User: A tryptophan with tyrosines close by marks this site on bacterial alpha-ribazole phosphatase. What does a 64-residue minibinder need there?

Target sequence: MNIYLIRHTSVDVPKGMCYGQSDVPLRSTFEEEAAAVKAGIASIAFDRAYTSPLSRCTRLAEYCGFADAIREPRAMEIDFGDWEMKLFDEIDDPNLQRWYGDYVNVRATNGESFADQYRRVSAFLQEVRHREERNTVVFAHGGVLKCAQIYAGMVRPEEAFNEITPYGGMVRLEF

Starting binder: GWPEPMQRLYKKFLAALAKAKEEEGDIDADVVISVIQKYRKGINLYEAGMLPDELDAKADEIFK

Predicted complex (target, then binder):
């Protein structure tokens, strides 16, 4: 069975803005970007669709014809807690340096670590991979796609971000 | 206090992070984490016993 994960389209936030679970606006190029995503998946018959409940994902899912996609909170981006909607350069928190040293295990203050996110994303994927659907689509976020690639054994955790998944990019897990 | 080689590694990491944000625009946390993975590679080399001058040169390669 296949799980296709699609990263949302580009967002309209200032350069260097920290955001994860904050609901941020999409760029005015949304329809062009979403049309390219829809065209890229047009040949695939999906039996089930999931989306992060954040609007940048639900809007893409709706555009692609999956307005009834199941809202899956475990597919949300990392929660940056107190750092949400601050420029990284302006975060005055000693914990930021600790996170820079070990983003896997150090939680953003009042938020999540990458390990926390991995646990919930892998639990979701574990449930989906044991379903009988041949093709499932998941509209999600850059960090979620990296968790999925690690879960499927496609990349090692320490090298997962060597490649950046572009906006509207897709990864396929095969089980 | 960090040892001086670790302070120099951290400074190179911050410079690489600043450069990546300028060049990539606002690509989100993925870009930040990409640079952090390179920083952790440097940390691991230091903790494995790499000599300070070797670490400085290796860090320049890593962040290139």
């Amino acid at each position: 069975m296949n799980i296709y994960l699609i990263r949302h389209t580009s967002v309209d936030v200032p350069k260097g803005m920290c955001y994860g679970q904050s609901d941020v606006p999409l760029r005015s190029t949304f329809e062009e970007e979403a049309a390219a995503v829809k065209a890229g998946i047009a040949s695939i018959a999906f039996d089930r669709a999931y989306t992060s409940p954040l609007s940048r994902c639900t809007r893409l899912a709706e555009y692609c014809g999956f307005a009834d996609a199941i809202r899956e909170p475990r597919a949300m981006e990392i929660d940056f807690g107190d750092w949400e909607m601050k420029l990284f350069d302006e975060i005055d928190d000693p914990n930021l340096q600790r996170w820079y040293g070990d983003y896997v295990n150090v939680r953003a203050t009042n938020g999540e670590s990458f390990a926390d996110q991995y646990r919930r994303v892998s639990a979701f994927l574990q449930e989906v991979r044991h379903r009988e659907e041949r093709n499932t689509v998941v509209f999600a976020h850059g960090g979620v796609l990296k968790c999925a690639q690690i879960y499927a054994g496609m990349v090692r955790p320490e090298e997962a971000f060597n490649e950046i998944t572009p906006y509207g990019g897709m990864v396929r897990l095969e089980f | 206090g960090w040892p001086e080689p670790m302070q120099r590694l951290y400074k190179k990491f911050l410079a690489a992070l600043a450069k990546a944000k300028e060049e990539e625009g606002d690509i989100d946390a993925d870009v930040v984490i990409s640079v952090i993975q390179k920083y952790r590679k440097g940390i691991n080399l230091y903790e494995a016993g790499m000599l300070p001058d070797e670490l400085d040169a290796k860090a320049d390669e890593i962040f290139k």

Advisor: The structures and the direction of every binding change are computed predictions, unconfirmed by measurement. Each design is built on and compared with the reference, meaning the best design so far.

User: With Gln37Arg, does the binder become less sticky toward the target?

Advisor: Yes, it is predicted to be less sticky. Gln37, in the binder's second helix, hydrogen-bonds to target Tyr103 and the backbone of target Glu158 and Phe161. The arginine design has no reliable modelled placement, so its contacts are unknown. The start remains the reference.

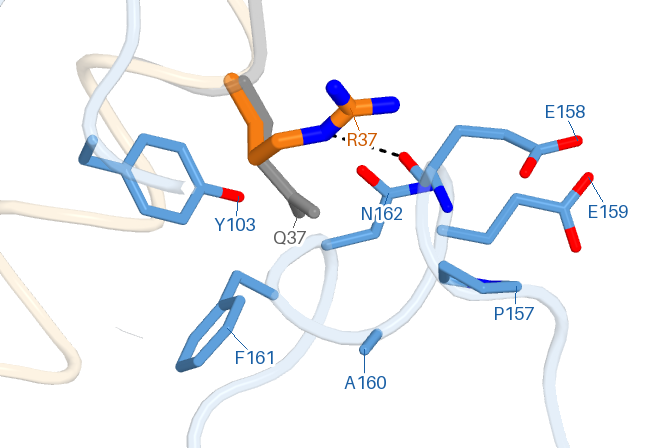
Gln37Arg, old side chain gray and new orange, with target Tyr103 and Pro157 through Asn162 in blue. In every panel, a dashed line is a polar contact in that particular model; only those that persist from model to model count as bonds in the text.

User: Any binding penalty from Arg40Asn?

Advisor: Yes, a predicted penalty. Binder Arg40, a turn further along, forms a salt bridge with target Asp102 and a hydrogen bond to the backbone of target Gly101. Short, neutral asparagine probably cannot substitute, though this design's position on the target is uncertain. Arginine stays.

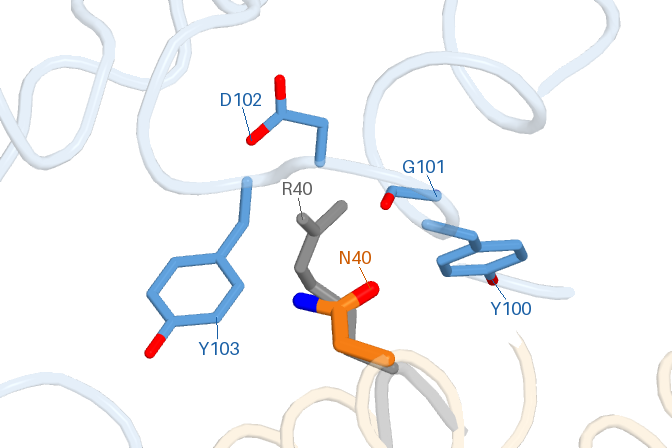
Arg40Asn, overlaid on the earlier design's pose, with target Tyr100 through Tyr103.

User: What does Ile36Ala do to the strength of the complex?

Advisor: It strengthens it greatly in the prediction. In the second helix, binder Ile36 meets target Trp99, Tyr100 and Tyr103, while alanine touches only Tyr100. However, binder Gln37 gains a hydrogen bond to the backbone of target Ala160, and binder Ile43 takes over from Arg40 in resting against target Gly101. A smaller side chain may let the helix settle better against the aromatic rings. This design becomes the reference.

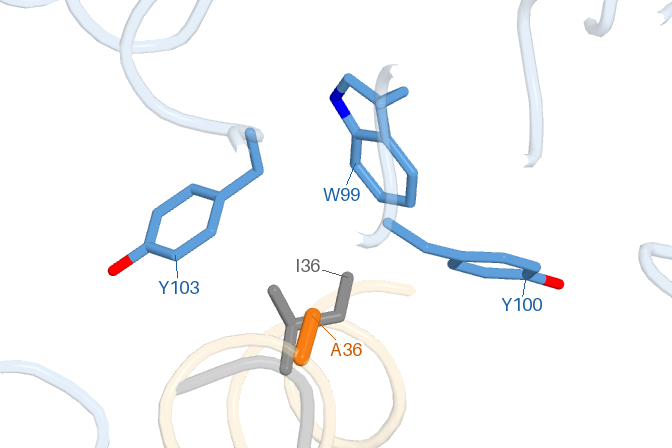
Ile36Ala with target Trp99, Tyr100 and Tyr103.

User: Would Lys21Glu/Gln37Met strengthen how the binder grips the target?

Advisor: No, it weakens the modelled grip. In the binder's first helix, Lys21Glu turns a salt bridge with target Asp89 into a meeting of negative charges. Binder Met37 still lies against the target loop around Glu158 to Phe161, but loses glutamine's hydrogen bonds to that backbone and to target Asn162. Either replacement could be responsible, and neither is kept.

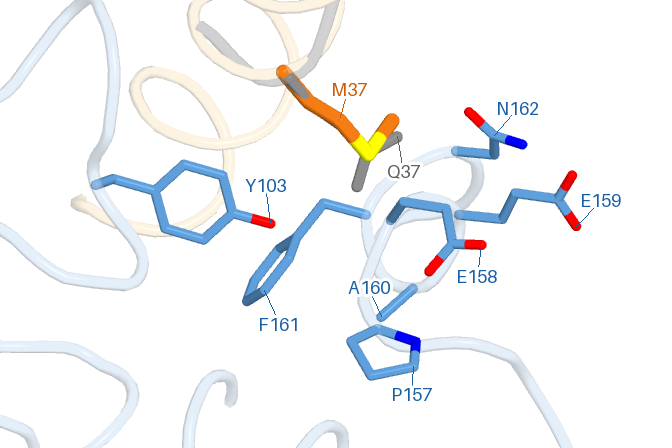
Gln37Met with target Tyr103 and Pro157 through Asn162.

User: Is the Tyr10Ala design a weaker or stronger partner for the target?

Advisor: Much weaker, by prediction. Tyr10, in the binder's first helix, leans on target Gln97, whereas alanine makes no lasting contact. Binder Asp30 and Ser34 also lose their packing against target Phe161, suggesting that the ring helps position the wider interface. Tyrosine stays.

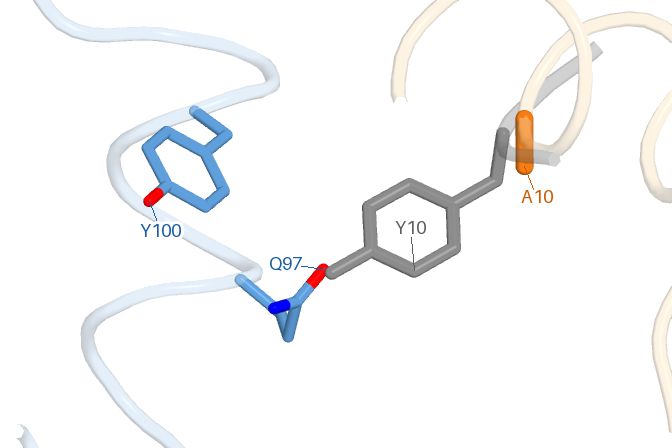
Tyr10Ala with target Gln97 and Tyr100.

User: Indicate whether Tyr10Asp raises, lowers or preserves binding.

Advisor: It lowers predicted binding sharply. No dependable bound arrangement emerges, so aspartate's contacts cannot be described. Like alanine, it removes the ring that meets target Gln97, which may be their shared problem. The reference is unchanged.

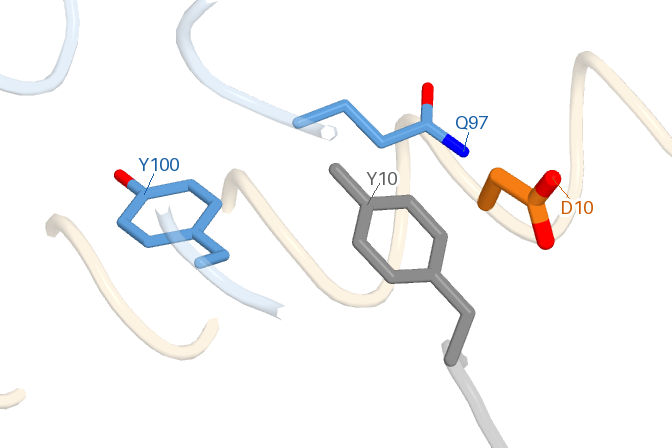
Tyr10Asp, overlaid on the earlier design's pose, with target Gln97 and Tyr100.

User: With Gly25Pro/Ile33Met, does the binder become less sticky?

Advisor: No, it is expected to become stickier. Met33, in the binder's second helix, keeps isoleucine's contacts with target Trp99, Tyr103 and Phe161 and also reaches target Phe80. Binder Ala36 now touches target Tyr103 too. A longer, flexible side chain plausibly fills this aromatic pocket better. Binder position 25 only grazes target Lys15 either way, but proline could stiffen its loop, so the credit cannot be divided. Both replacements enter the reference.

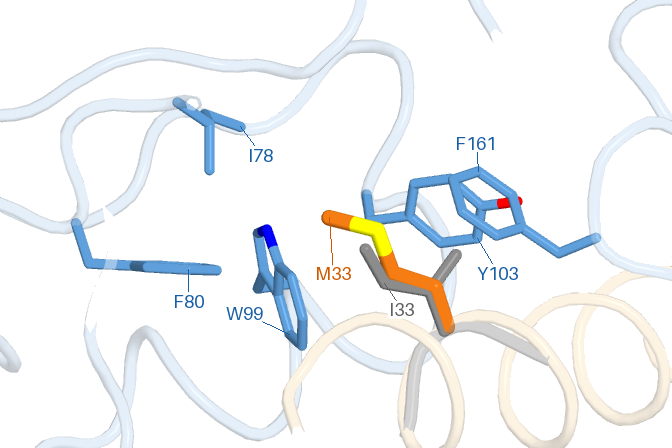
Ile33Met with target Ile78, Phe80, Trp99, Tyr103 and Phe161.

User: Any binding penalty from Leu17Gln?

Advisor: Yes, a computed penalty. Leu17, in the binder's first helix, rests against target Tyr100. Glutamine keeps that contact and adds a hydrogen bond to it, but the bond may not repay the cost of taking an amide out of water. Leucine stays.

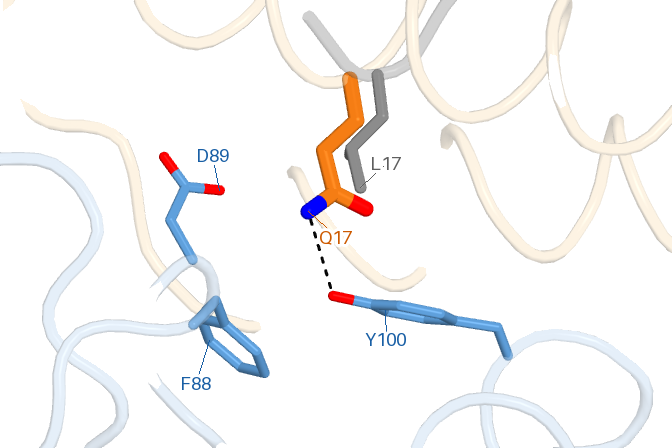
Leu17Gln with target Phe88, Asp89 and Tyr100.

User: On the current reference, what does Gln37Arg do to the strength of the complex?

Advisor: It weakens the modelled complex greatly. Binder Arg37 keeps a hydrogen bond to target Asn162, but loses those to the backbone of target Glu158, Ala160 and Phe161, along with glutamine's packing there. Taken with the methionine design, this suggests that the loop suits an amide of glutamine's length, able both to donate and to accept hydrogen bonds. Glutamine stays.

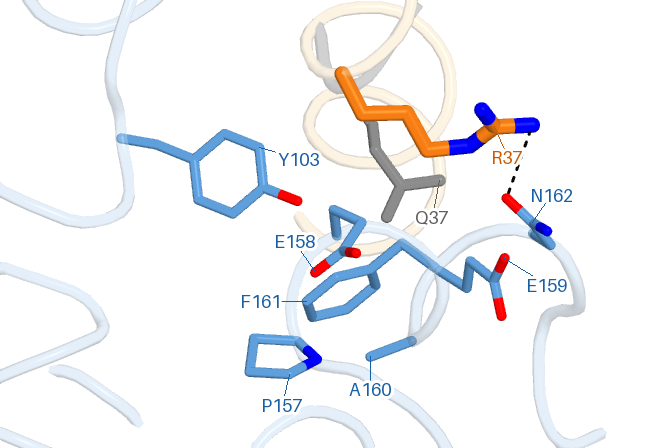
Gln37Arg with target Tyr103 and Pro157 through Asn162.

User: Would Ile27Tyr strengthen the binder's grip?

Advisor: Yes, it strengthens predicted binding. In the loop between the binder's first and second helices, either residue touches target Lys15 and shares a backbone hydrogen bond with target Gly16. Tyrosine also lies against that glycine, whose lack of a side chain may suit a flat ring. Elsewhere, binder Val31 gains contact with target Ile164, while binder Asp26 loses a salt bridge with target Arg27. This design becomes the reference.

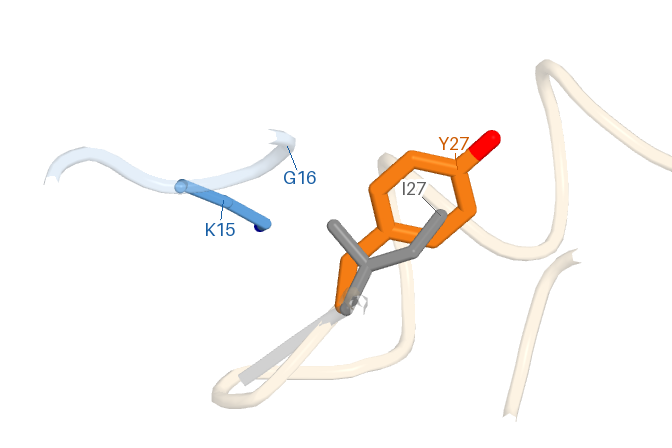
Ile27Tyr with target Lys15 and Gly16.

User: Is the Asp30Met design a weaker or stronger partner?

Advisor: Apparently neither, as computed. Asp30, early in the binder's second helix, forms a salt bridge with target Arg7 but sits near negatively charged target Glu77. Methionine gives up both the attraction and the repulsion, adding contacts with target Gly142, Gly143 and Phe161. These effects may cancel, and the reference keeps aspartate.

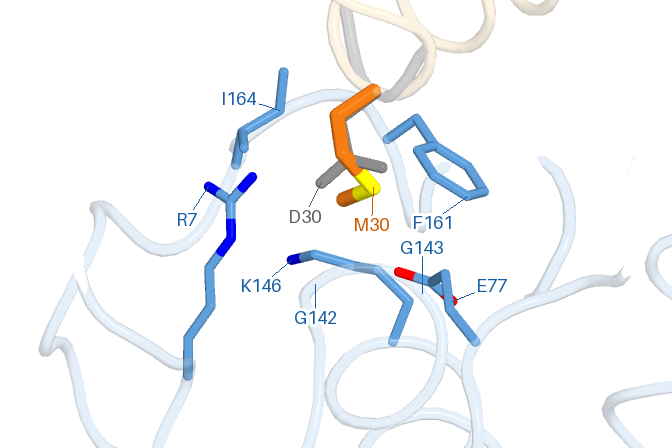
Asp30Met with target Arg7, Glu77, Gly142, Gly143, Phe161 and Ile164.

User: Does Val31Ala raise, lower or preserve binding?

Advisor: It preserves predicted binding. Shortening this second-helix residue nearly removes its contact with target Ile164, while binder Asp26 regains its salt bridge with target Arg27. Valine's contact seems either minor or compensated. The reference keeps valine.

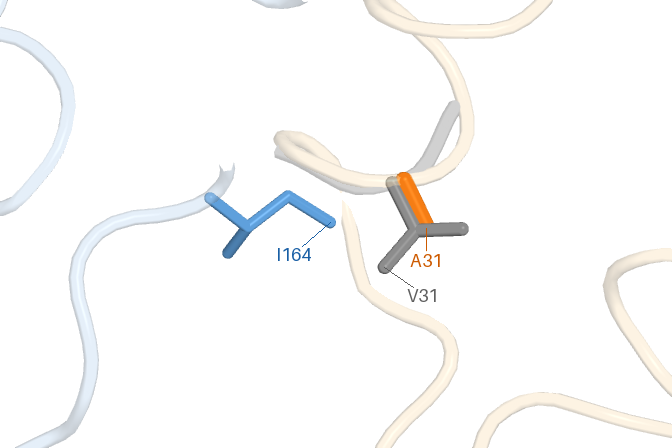
Val31Ala with target Ile164.

User: With Tyr27His/Val32Gln, does the binder become less sticky?

Advisor: Yes, less sticky in the prediction. Binder His27 keeps the backbone hydrogen bond to target Gly16 but no longer packs there, and binder Glu24 loses its hydrogen bond to target Lys15. In the second helix, binder Val32 nestles among target Phe88, Trp99 and Tyr100; glutamine exchanges the Tyr100 packing for a hydrogen bond. The smaller ring, the polar group among aromatics, or both could be costly. Neither replacement is kept.

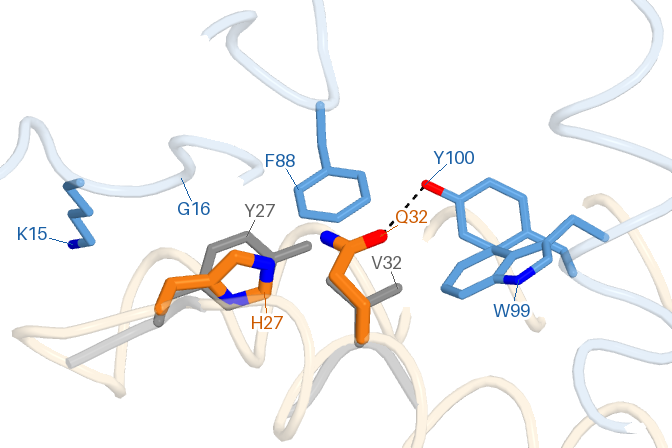
Tyr27His/Val32Gln with target Lys15, Gly16, Phe88, Trp99 and Tyr100.

User: Any binding penalty from Tyr10Phe/Asp26Asn?

Advisor: None is predicted, and no bonus either. Binder Phe10 still meets target Gln97, and binder Asn26, in the loop, still meets target Tyr167. Alongside the alanine and aspartate designs, this suggests that position 10 depends on its ring more than its hydroxyl. The reference is unchanged.

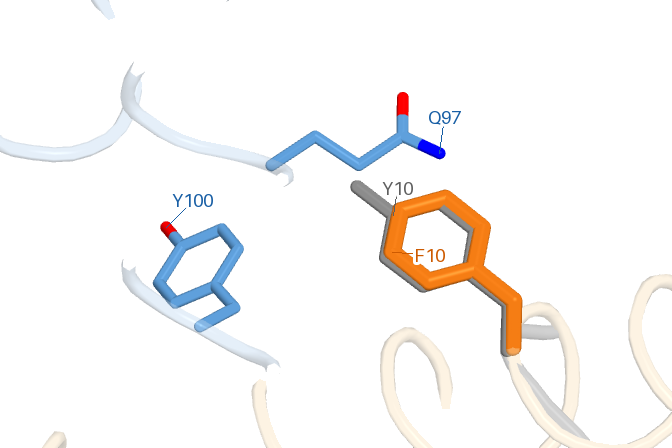
Tyr10Phe with target Gln97 and Tyr100.

User: What does Pro25Asp do to the strength of the complex?

Advisor: Nothing notable in the model. Either residue in this binder loop merely brushes target Lys15, and aspartate forms no salt bridge. Proline stays, but its apparent dispensability hints that methionine matters more in Gly25Pro/Ile33Met.

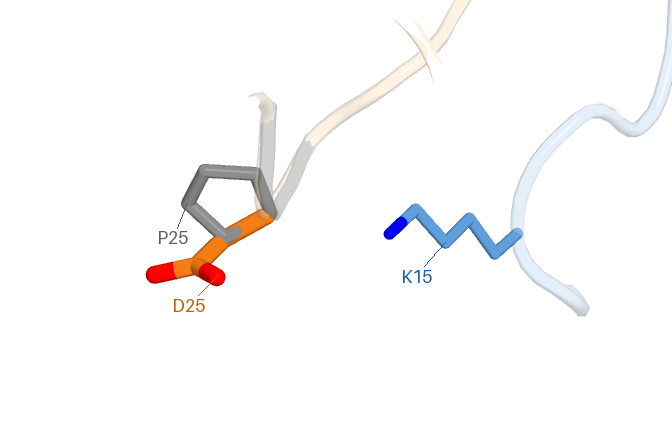
Pro25Asp with target Lys15.

User: Would Glu22Asp strengthen the binder's grip?

Advisor: No, predicted binding stays roughly where it is. This position in the binder's first helix only skims target Lys15 with either acid, so side-chain length probably matters little. Glutamate stays.

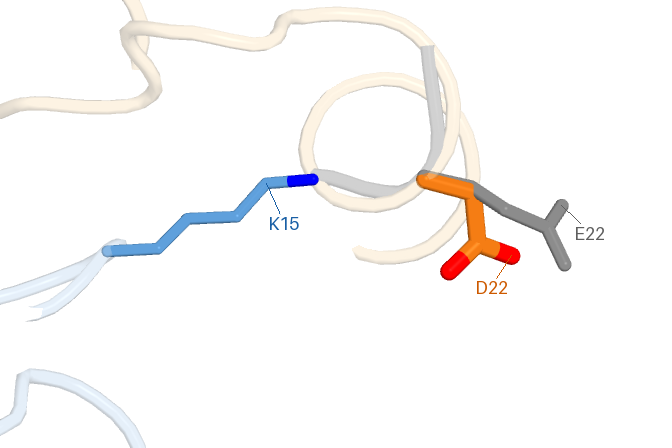
Glu22Asp with target Lys15.

User: Which design is best overall?

Advisor: The one carrying Gly25Pro/Ile27Tyr/Ile33Met/Ile36Ala. It is predicted to bind far better than the start, with a confidently modelled interface.

Its sequence: GWPEPMQRLYKKFLAALAKAKEEEPDYDADVVMSVAQKYRKGINLYEAGMLPDELDAKADEIFK

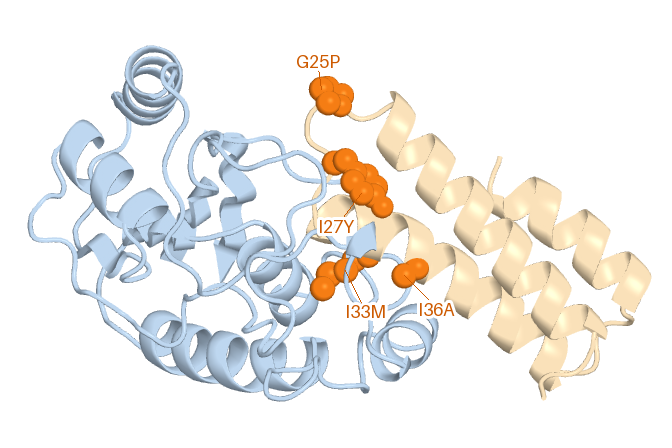
The whole final complex, target pale blue and binder pale orange, with side chains that differ from the start as orange spheres.

User: What does this target want from a binder?

Advisor: The predictions favor a helix fitted to the target's aromatic patch, with nonpolar binder side chains of suitable size: valine at 32, flexible methionine at 33 and, especially, small alanine at 36. Binder Gln37 supplies hydrogen bonds to the target loop around Phe161, and arginine is favored over asparagine at 40, beside target Gly101.

Around that helix, they favor an aromatic ring at binder position 10, leucine at 17 and tyrosine at 27. Binder Lys21 pairs with target Asp89, and binder Asp28 and Asp30 with target Arg7, though position 30 also accepts methionine. Binder positions 22, 25, 26 and 31 tolerate the replacements tried.

The predictions argue against losing the ring at binder position 10, restoring isoleucine's bulk at 36, or putting arginine at 37 or glutamine at 17. Less certainly, because the replacements come in pairs, they also disfavor an acid at 21, histidine at 27, glutamine at 32 and methionine at 37.